Changing a nanobody against an FHA domain-containing protein

The target is an FHA domain-containing protein from a Vulcanimicrobiota bacterium, possibly just one domain of it. Its site spans strands and neighbouring loops.

Target sequence: MTFAASMRIGSLEVLTAMAVFASMGLRMRTPPRLPSGPVRVQLEVQHQSRSRELAGVLPFVIGRSADTDLLILDPEVSRRHAILEAENGAVFLTDLQSRNGTYLNGRRIRESIEVRPGDHVDVGTARILFQGSGPWT

Starting nanobody (VHH): EVQLVESGGGLVQAGESLRLSCAASGSTSSIYMMGWYRQPPGKQREGVAAIKRTGTTFYAESVKGRFAISKANAKNTVYLQMNSLRPEDTAVYYCKVIVYIDDYWGQGTQVTVSS

The two are predicted to dock like this:
Amino acid sequence: MTFAASMRIGSLEVLTAMAVFASMGLRMRTPPRLPSGPVRVQLEVQHQSRSRELAGVLPFVIGRSADTDLLILDPEVSRRHAILEAENGAVFLTDLQSRNGTYLNGRRIRESIEVRPGDHVDVGTARILFQGSGPWT
Amino acid sequence: EVQLVESGGGLVQAGESLRLSCAASGSTSSIYMMGWYRQPPGKQREGVAAIKRTGTTFYAESVKGRFAISKANAKNTVYLQMNSLRPEDTAVYYCKVIVYIDDYWGQGTQVTVSS
């Protein structure tokens, strides 16, 4: 445990079966997985009455520009609209000063905020369902 | 939907270089990421390097500074330049692409680095 912080593991990973239980006679049944690379996310994108599942790898930029990770052809979407980023085992959503705002579960975000499985992100007329994250391998 | 053709593997001596290529064909307009994985003898497959459609690159720590990934968009081809090869780089190297949620794998190409 001494360098769980040096592995940039968030507080949620301290709840996994790390060796912190040794003093109780309990033992870890499964060692925690160490981060081994970029974070992969699974999304379902709903736009213009179509739905599609896709994988992404953080950092993941959402926008109307062809250089974004998720290209949404929608006049209400800014060229670089929002970004998903990894931090300490969690996924955070940040609005990139978009014209029309980024919405998490119907609320406009004003700061970077954690996204969890089952949340939906609205960008223009598109809805992005966050299904989960894991190692990219 | 996507077919991958790998080339460039072989037998080399430590310190030498190889360049791997992977050409994608079929429904290639939806490729999000192309990359290389390797499976050393008796070990699990591990990620080596990848490049997003956006141009962002990722490398395993063990290969940073020695390997370089690049792509030729007009040819839907990803390259892995492997410099300063070491015996521990010996593995079957696999090309992988991500299309939406699906992963497509090449058949692999052997790279053997002798001391």

Numbering runs sequentially along each chain, not by an antibody scheme. The target's strands present R40, Q42, R52 through V57, and F60; its loops present P38, L58, P59, A66 through D69, W136 and T137. Every structure and outcome here is computed rather than measured. Each step changes the baseline, the best design so far, and is compared with it.

Step 1. The binder's A50, in CDR2, rests against target W136. Is A50→L predicted to gain or lose affinity? Result: it is predicted to gain, and it becomes the baseline. Leucine still meets W136, while binder M33 lets go of target V57 and W136. The larger nonpolar side chain probably covers the tryptophan ring better.

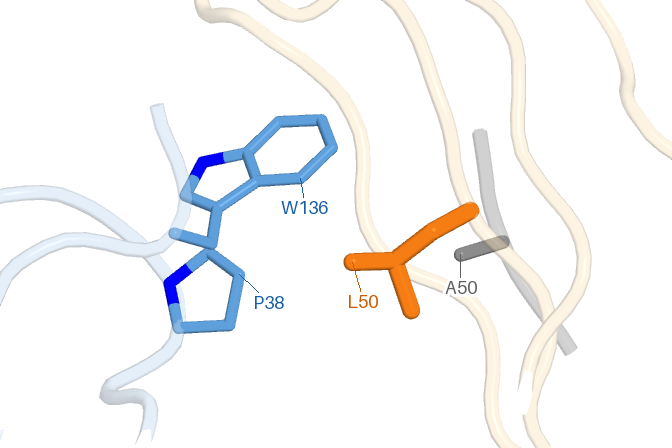
A50→L near target P38 and W136, with the old side chain gray, the new one orange and target residues blue. Throughout, dashed lines are the polar contacts of just the one model drawn; only those that persist from model to model count as bonds in the text.

Step 2. The binder's I98, in CDR3, only grazes target R40 and A55. After I98→P, is the binder expected to attach better? Result: no, it is predicted to attach far less well. No reliable bound arrangement emerges. Proline restricts the backbone and lacks an amide hydrogen, so it may distort CDR3.

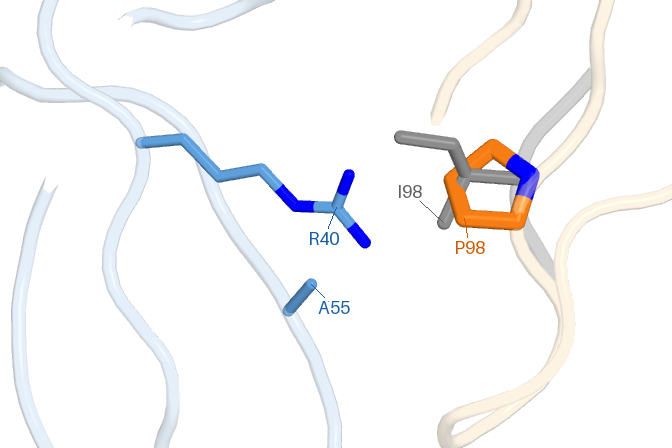
I98→P near target R40 and A55.

Step 3. The binder's Y32, in CDR1, lies against target G56, F60 and D69, and hydrogen-bonds to D69 and the V57 backbone. Its D103, in CDR3, forms a salt bridge with target R40. Does Y32→K + D103→Y at least match the baseline? Result: no, it is predicted to fall far short. The model finds no convincing placement. Losing the ring, the salt bridge or both could be responsible.

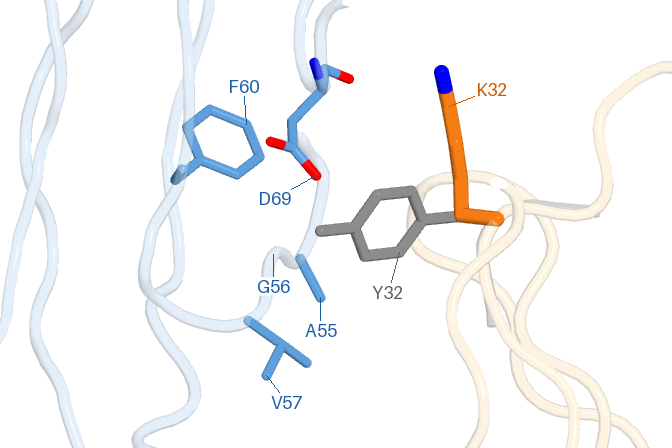
Y32→K, laid onto the earlier design's pose, with target A55, G56, V57, F60 and D69.

Step 4. Binder Y32 has that same network, and I98 its glancing contact with target R40 and A55. True or false: Y32→F + I98→A is predicted to favor binding. Result: false; it is predicted to disfavor binding strongly. Phenylalanine meets target A55, G56 and W136 but makes neither of tyrosine's hydrogen bonds. Alanine also touches W136, and binder R53 loses its bond to the target's D69 backbone. The missing hydroxyl is a plausible cause, though the changes cannot be separated.

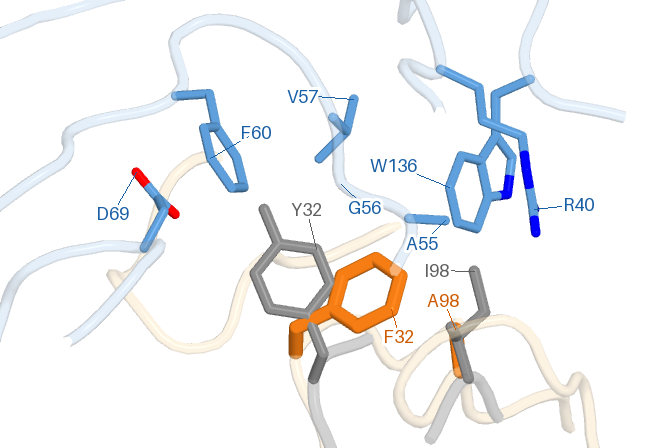
Y32→F + I98→A with target R40, A55, G56, V57, F60, D69 and W136.

Step 5. Binder D103 pairs with target R40. Does predicted affinity go up or down with D103→G alone? Result: it is predicted to drop greatly. Glycine makes no lasting contact, and the binder's framework Y37 loses its hydrogen bond to the target's W136 backbone. The salt bridge appears important, though glycine may also loosen the loop.

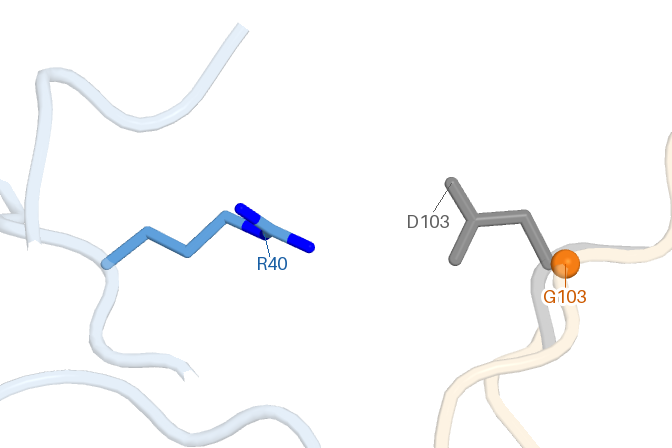
D103→G near target R40.

Step 6. In CDR3, binder Y100 leans on target R52 and shares a backbone hydrogen bond with A55. Binder I101 nestles against target Q42, E53, L54 and A55. Is the Y100→W + I101→V variant expected to attach better? Result: no, predicted attachment is much poorer. Tryptophan keeps tyrosine's contacts, while the shorter valine keeps only E53 and L54. That lost reach may matter, but the bulkier ring could share the blame.

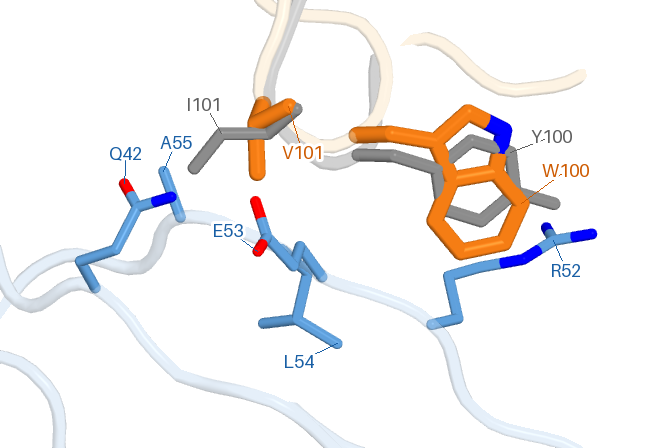
Y100→W + I101→V with target Q42, R52, E53, L54 and A55.

Step 7. Binder Y100 touches target R52 and bonds to the A55 backbone. Is Y100→M at least as good as the baseline? Result: no, it falls short in the prediction. Methionine retains both interactions, so the contacts alone do not explain this. A flat ring may suit arginine's charged group better than a flexible chain does.

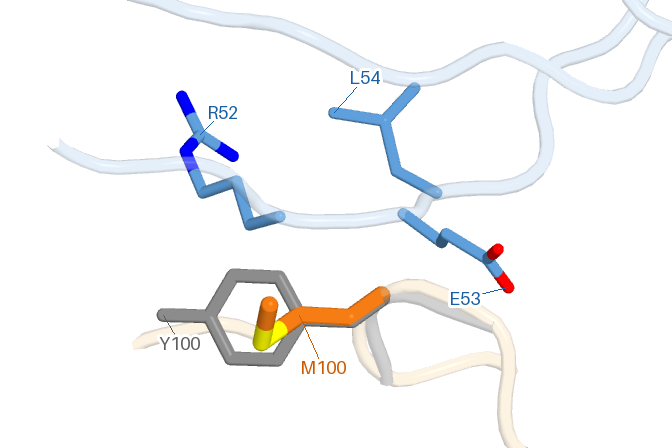
Y100→M with target R52, E53 and L54.

Step 8. Binder L50 sits against target W136. True or false: L50→N is expected to favor binding. Result: false; binding is predicted to suffer badly. Asparagine still touches W136, and binder M33 regains target V57. Since leucine outperforms both alanine and this similarly sized amide, the spot probably calls for nonpolar bulk.

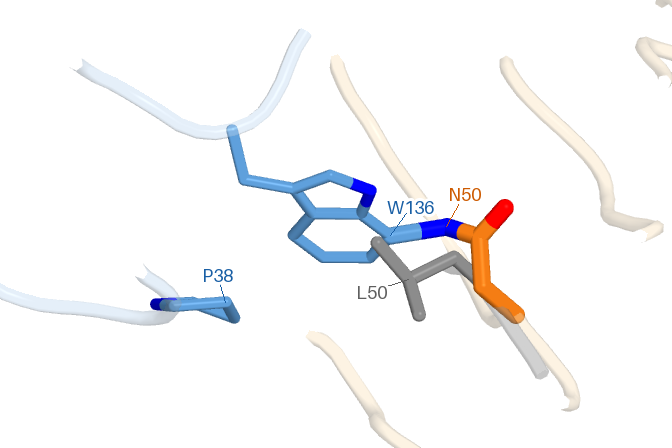
L50→N near target P38 and W136.

Step 9. The binder's K52, in CDR2, lies along target V57, hydrogen-bonds to the V57 and P59 backbones, and forms a salt bridge with D69. Is K52→R expected to gain or lose affinity? Result: a large loss is expected. No dependable complex is predicted, although the charge is preserved. Arginine's broad tip may not fit where lysine's compact amino group reaches all these partners.

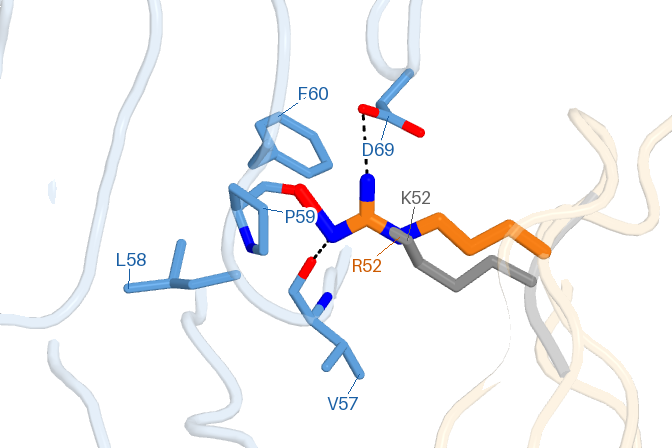
K52→R with target V57, L58, P59, F60 and D69.

Step 10. The binder's F58, in CDR2, covers target P38, V57 and P59. Is F58→N predicted to make it hold on better? Result: no, its predicted hold is far weaker. Asparagine touches only P38, which binder L50 now reaches too. A small polar group probably leaves this hydrophobic patch poorly covered.

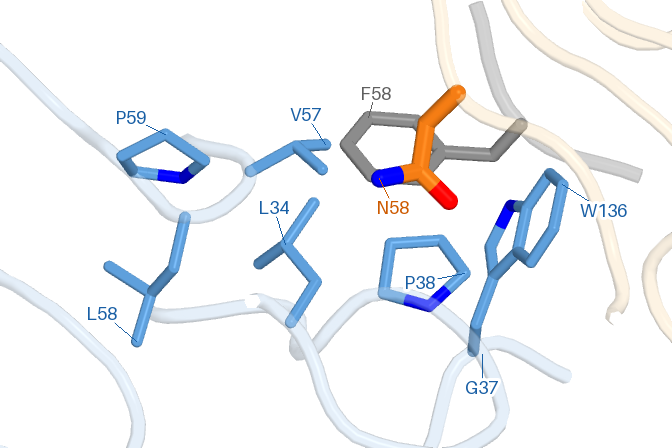
F58→N with target L34, G37, P38, V57, L58, P59 and W136.

Step 11. Binder Y100 has its ring on target R52 and its backbone bonded to A55. Does Y100→R clear the bar set by the baseline? Result: no, it is predicted to miss by a wide margin. The backbone bond survives, but contact with R52 disappears. Repulsion between the arginines is a likely reason.

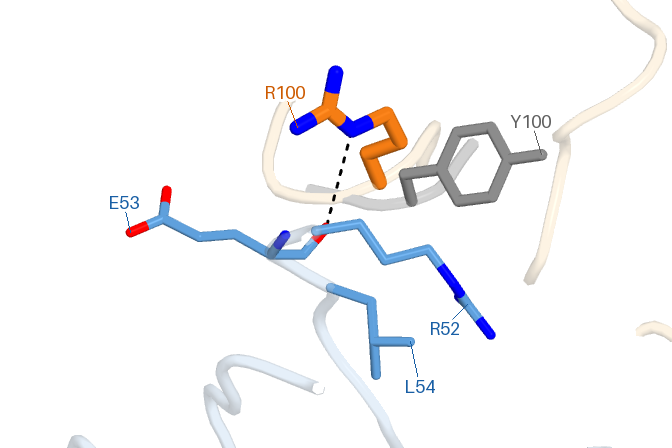
Y100→R with target R52, E53 and L54.

Step 12. The binder's T54, in CDR2, just brushes target D67 and D69. True or false: T54→I is predicted to favor binding. Result: true; predicted binding improves, and I54 joins L50 in the baseline. Isoleucine settles against target D67 and T68. Even an acidic loop offers carbon surface, and the larger side chain probably fits it more closely.

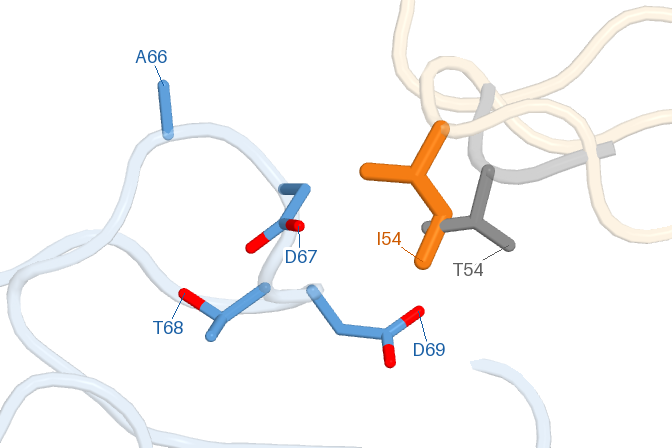
T54→I with target A66, D67, T68 and D69.

Step 13. Binder I101 now contacts target Q42, L54 and A55. Does predicted affinity rise or fall with I101→A? Result: it is predicted to fall sharply. Alanine touches only target E53 and L54, and the binder shifts position. Together with the valine variant, this suggests that isoleucine's reach helps seat CDR3 on the strands.

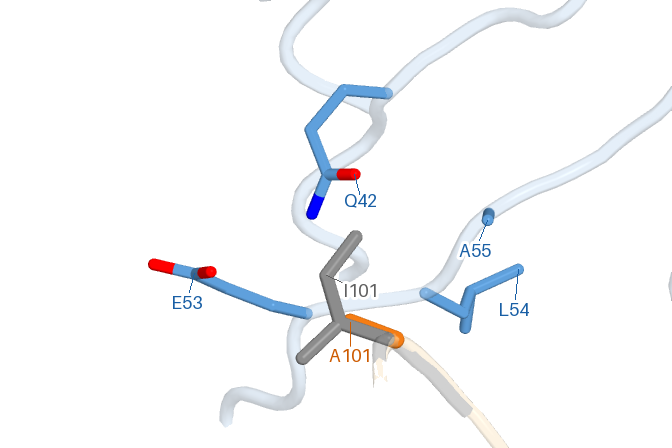
I101→A, with the old binder laid onto the new pose, near target Q42, E53, L54 and A55.

Step 14. Binder Y100 still rests on target R52 and bonds to A55. Does Y100→Q improve modelled attachment? Result: no, the binder is predicted to attach less well. Glutamine keeps the backbone bond but leaves R52. Neutral glutamine and methionine both cost less than arginine, suggesting that losing the ring hurts and adding positive charge hurts more.

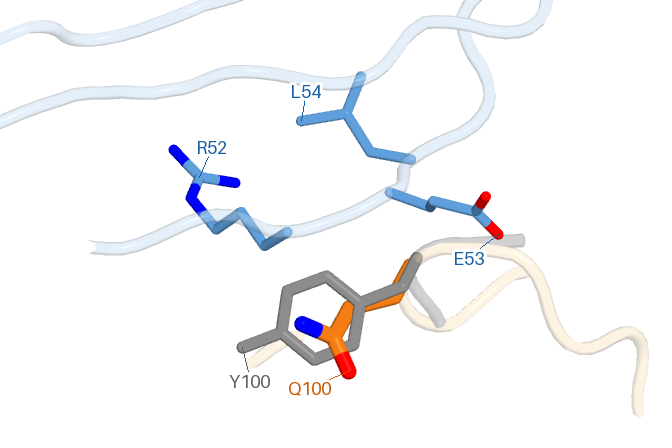
Y100→Q with target R52, E53 and L54.

Step 15. The binder's K96, in CDR3, sits near target R40, and both are positive. Does K96→E equal or beat the baseline? Result: no, it is predicted to fall well below it. Glutamate does form a salt bridge with R40. However, binder Y32 loses its bond to the target's V57 backbone, and binder Y37 leaves target T137 while gaining hydrogen bonds to R40 and W136. This rearrangement may cost more than the charge pair provides.

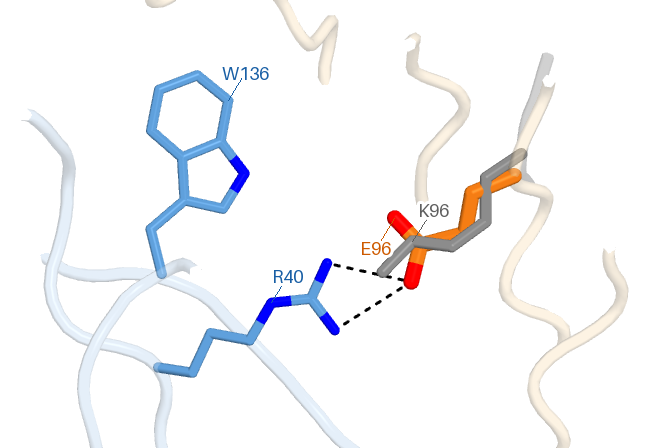
K96→E near target R40 and W136.

Step 16. Binder I54 lies against target D67 and T68. True or false: I54→V is expected to favor binding. Result: false; predicted binding is about unchanged, and the baseline keeps isoleucine. Valine maintains the same contacts, though the binder moves. Valine resembles threonine in shape, so nonpolar character may matter more here than length.

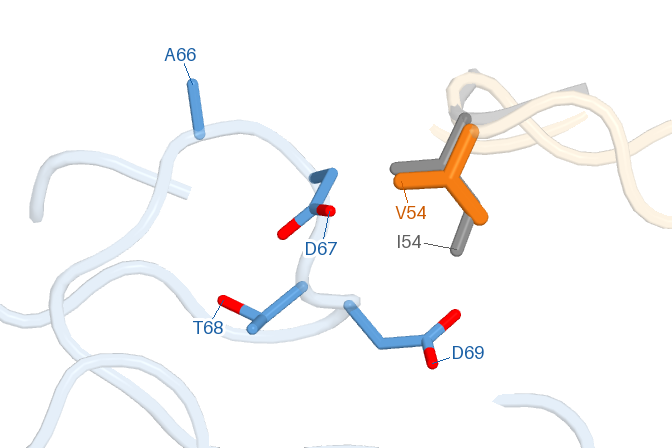
I54→V with target A66, D67, T68 and D69.

Step 17. The binder's M34, in CDR1, and T57, in CDR2, have no persistent contact with the target. Is M34→W + T57→I predicted to gain or lose affinity? Result: it is predicted to gain, and both changes are kept. Neither new residue steadily touches the target, so contacts do not explain the gain. Support for the binding loops is possible, but neither change can be credited alone.

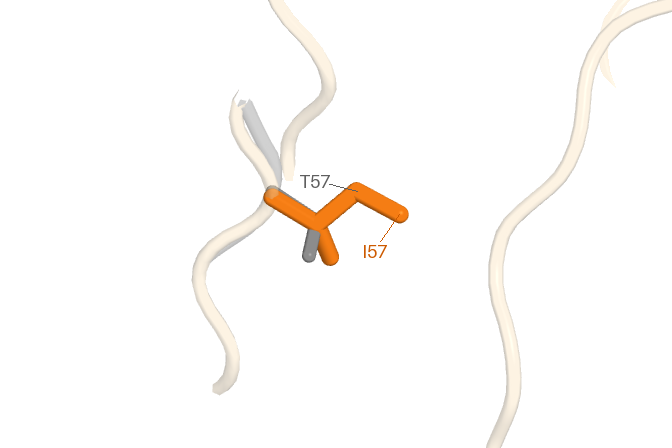
T57→I, with no target residue close enough to be drawn.

The best design overall carries M34→W + A50→L + T54→I + T57→I. Its modelled interface is confident, and it is predicted to bind far better than the start.

Final sequence: EVQLVESGGGLVQAGESLRLSCAASGSTSSIYMWGWYRQPPGKQREGVALIKRIGTIFYAESVKGRFAISKANAKNTVYLQMNSLRPEDTAVYYCKVIVYIDDYWGQGTQVTVSS

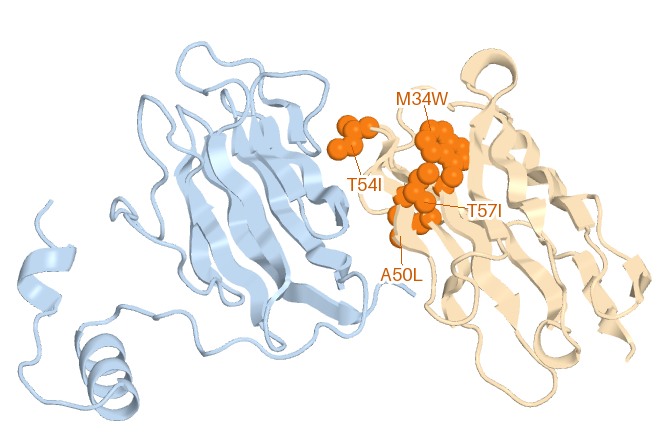
The whole final complex, with the target pale blue, the binder pale orange and side chains that differ from the start as orange spheres.

What, then, does this target want? The predictions favor nonpolar side chains on the binder's CDR2: leucine at 50 against target W136, phenylalanine at 58 over target P38, V57 and P59, and isoleucine or valine at 54 against target D67 and T68. Around target D69 they favor lysine at binder 52 and probably tyrosine at 32, which is only changed alongside other residues. Binder R53 bonds to that loop's backbone and Y37 meets target W136 and T137, but neither is varied.

In the binder's CDR3, they favor tyrosine at 100 against target R52, isoleucine at 101 across the strands, and aspartate at 103 opposite target R40. Binder W34 and I57 are favored as a pair. The predictions argue against asparagine at binder 50 or 58, arginine at 52 or 100, proline at 98, a shortened side chain at 101, and glycine at 103. They also disfavor glutamate at 96, despite its new salt bridge.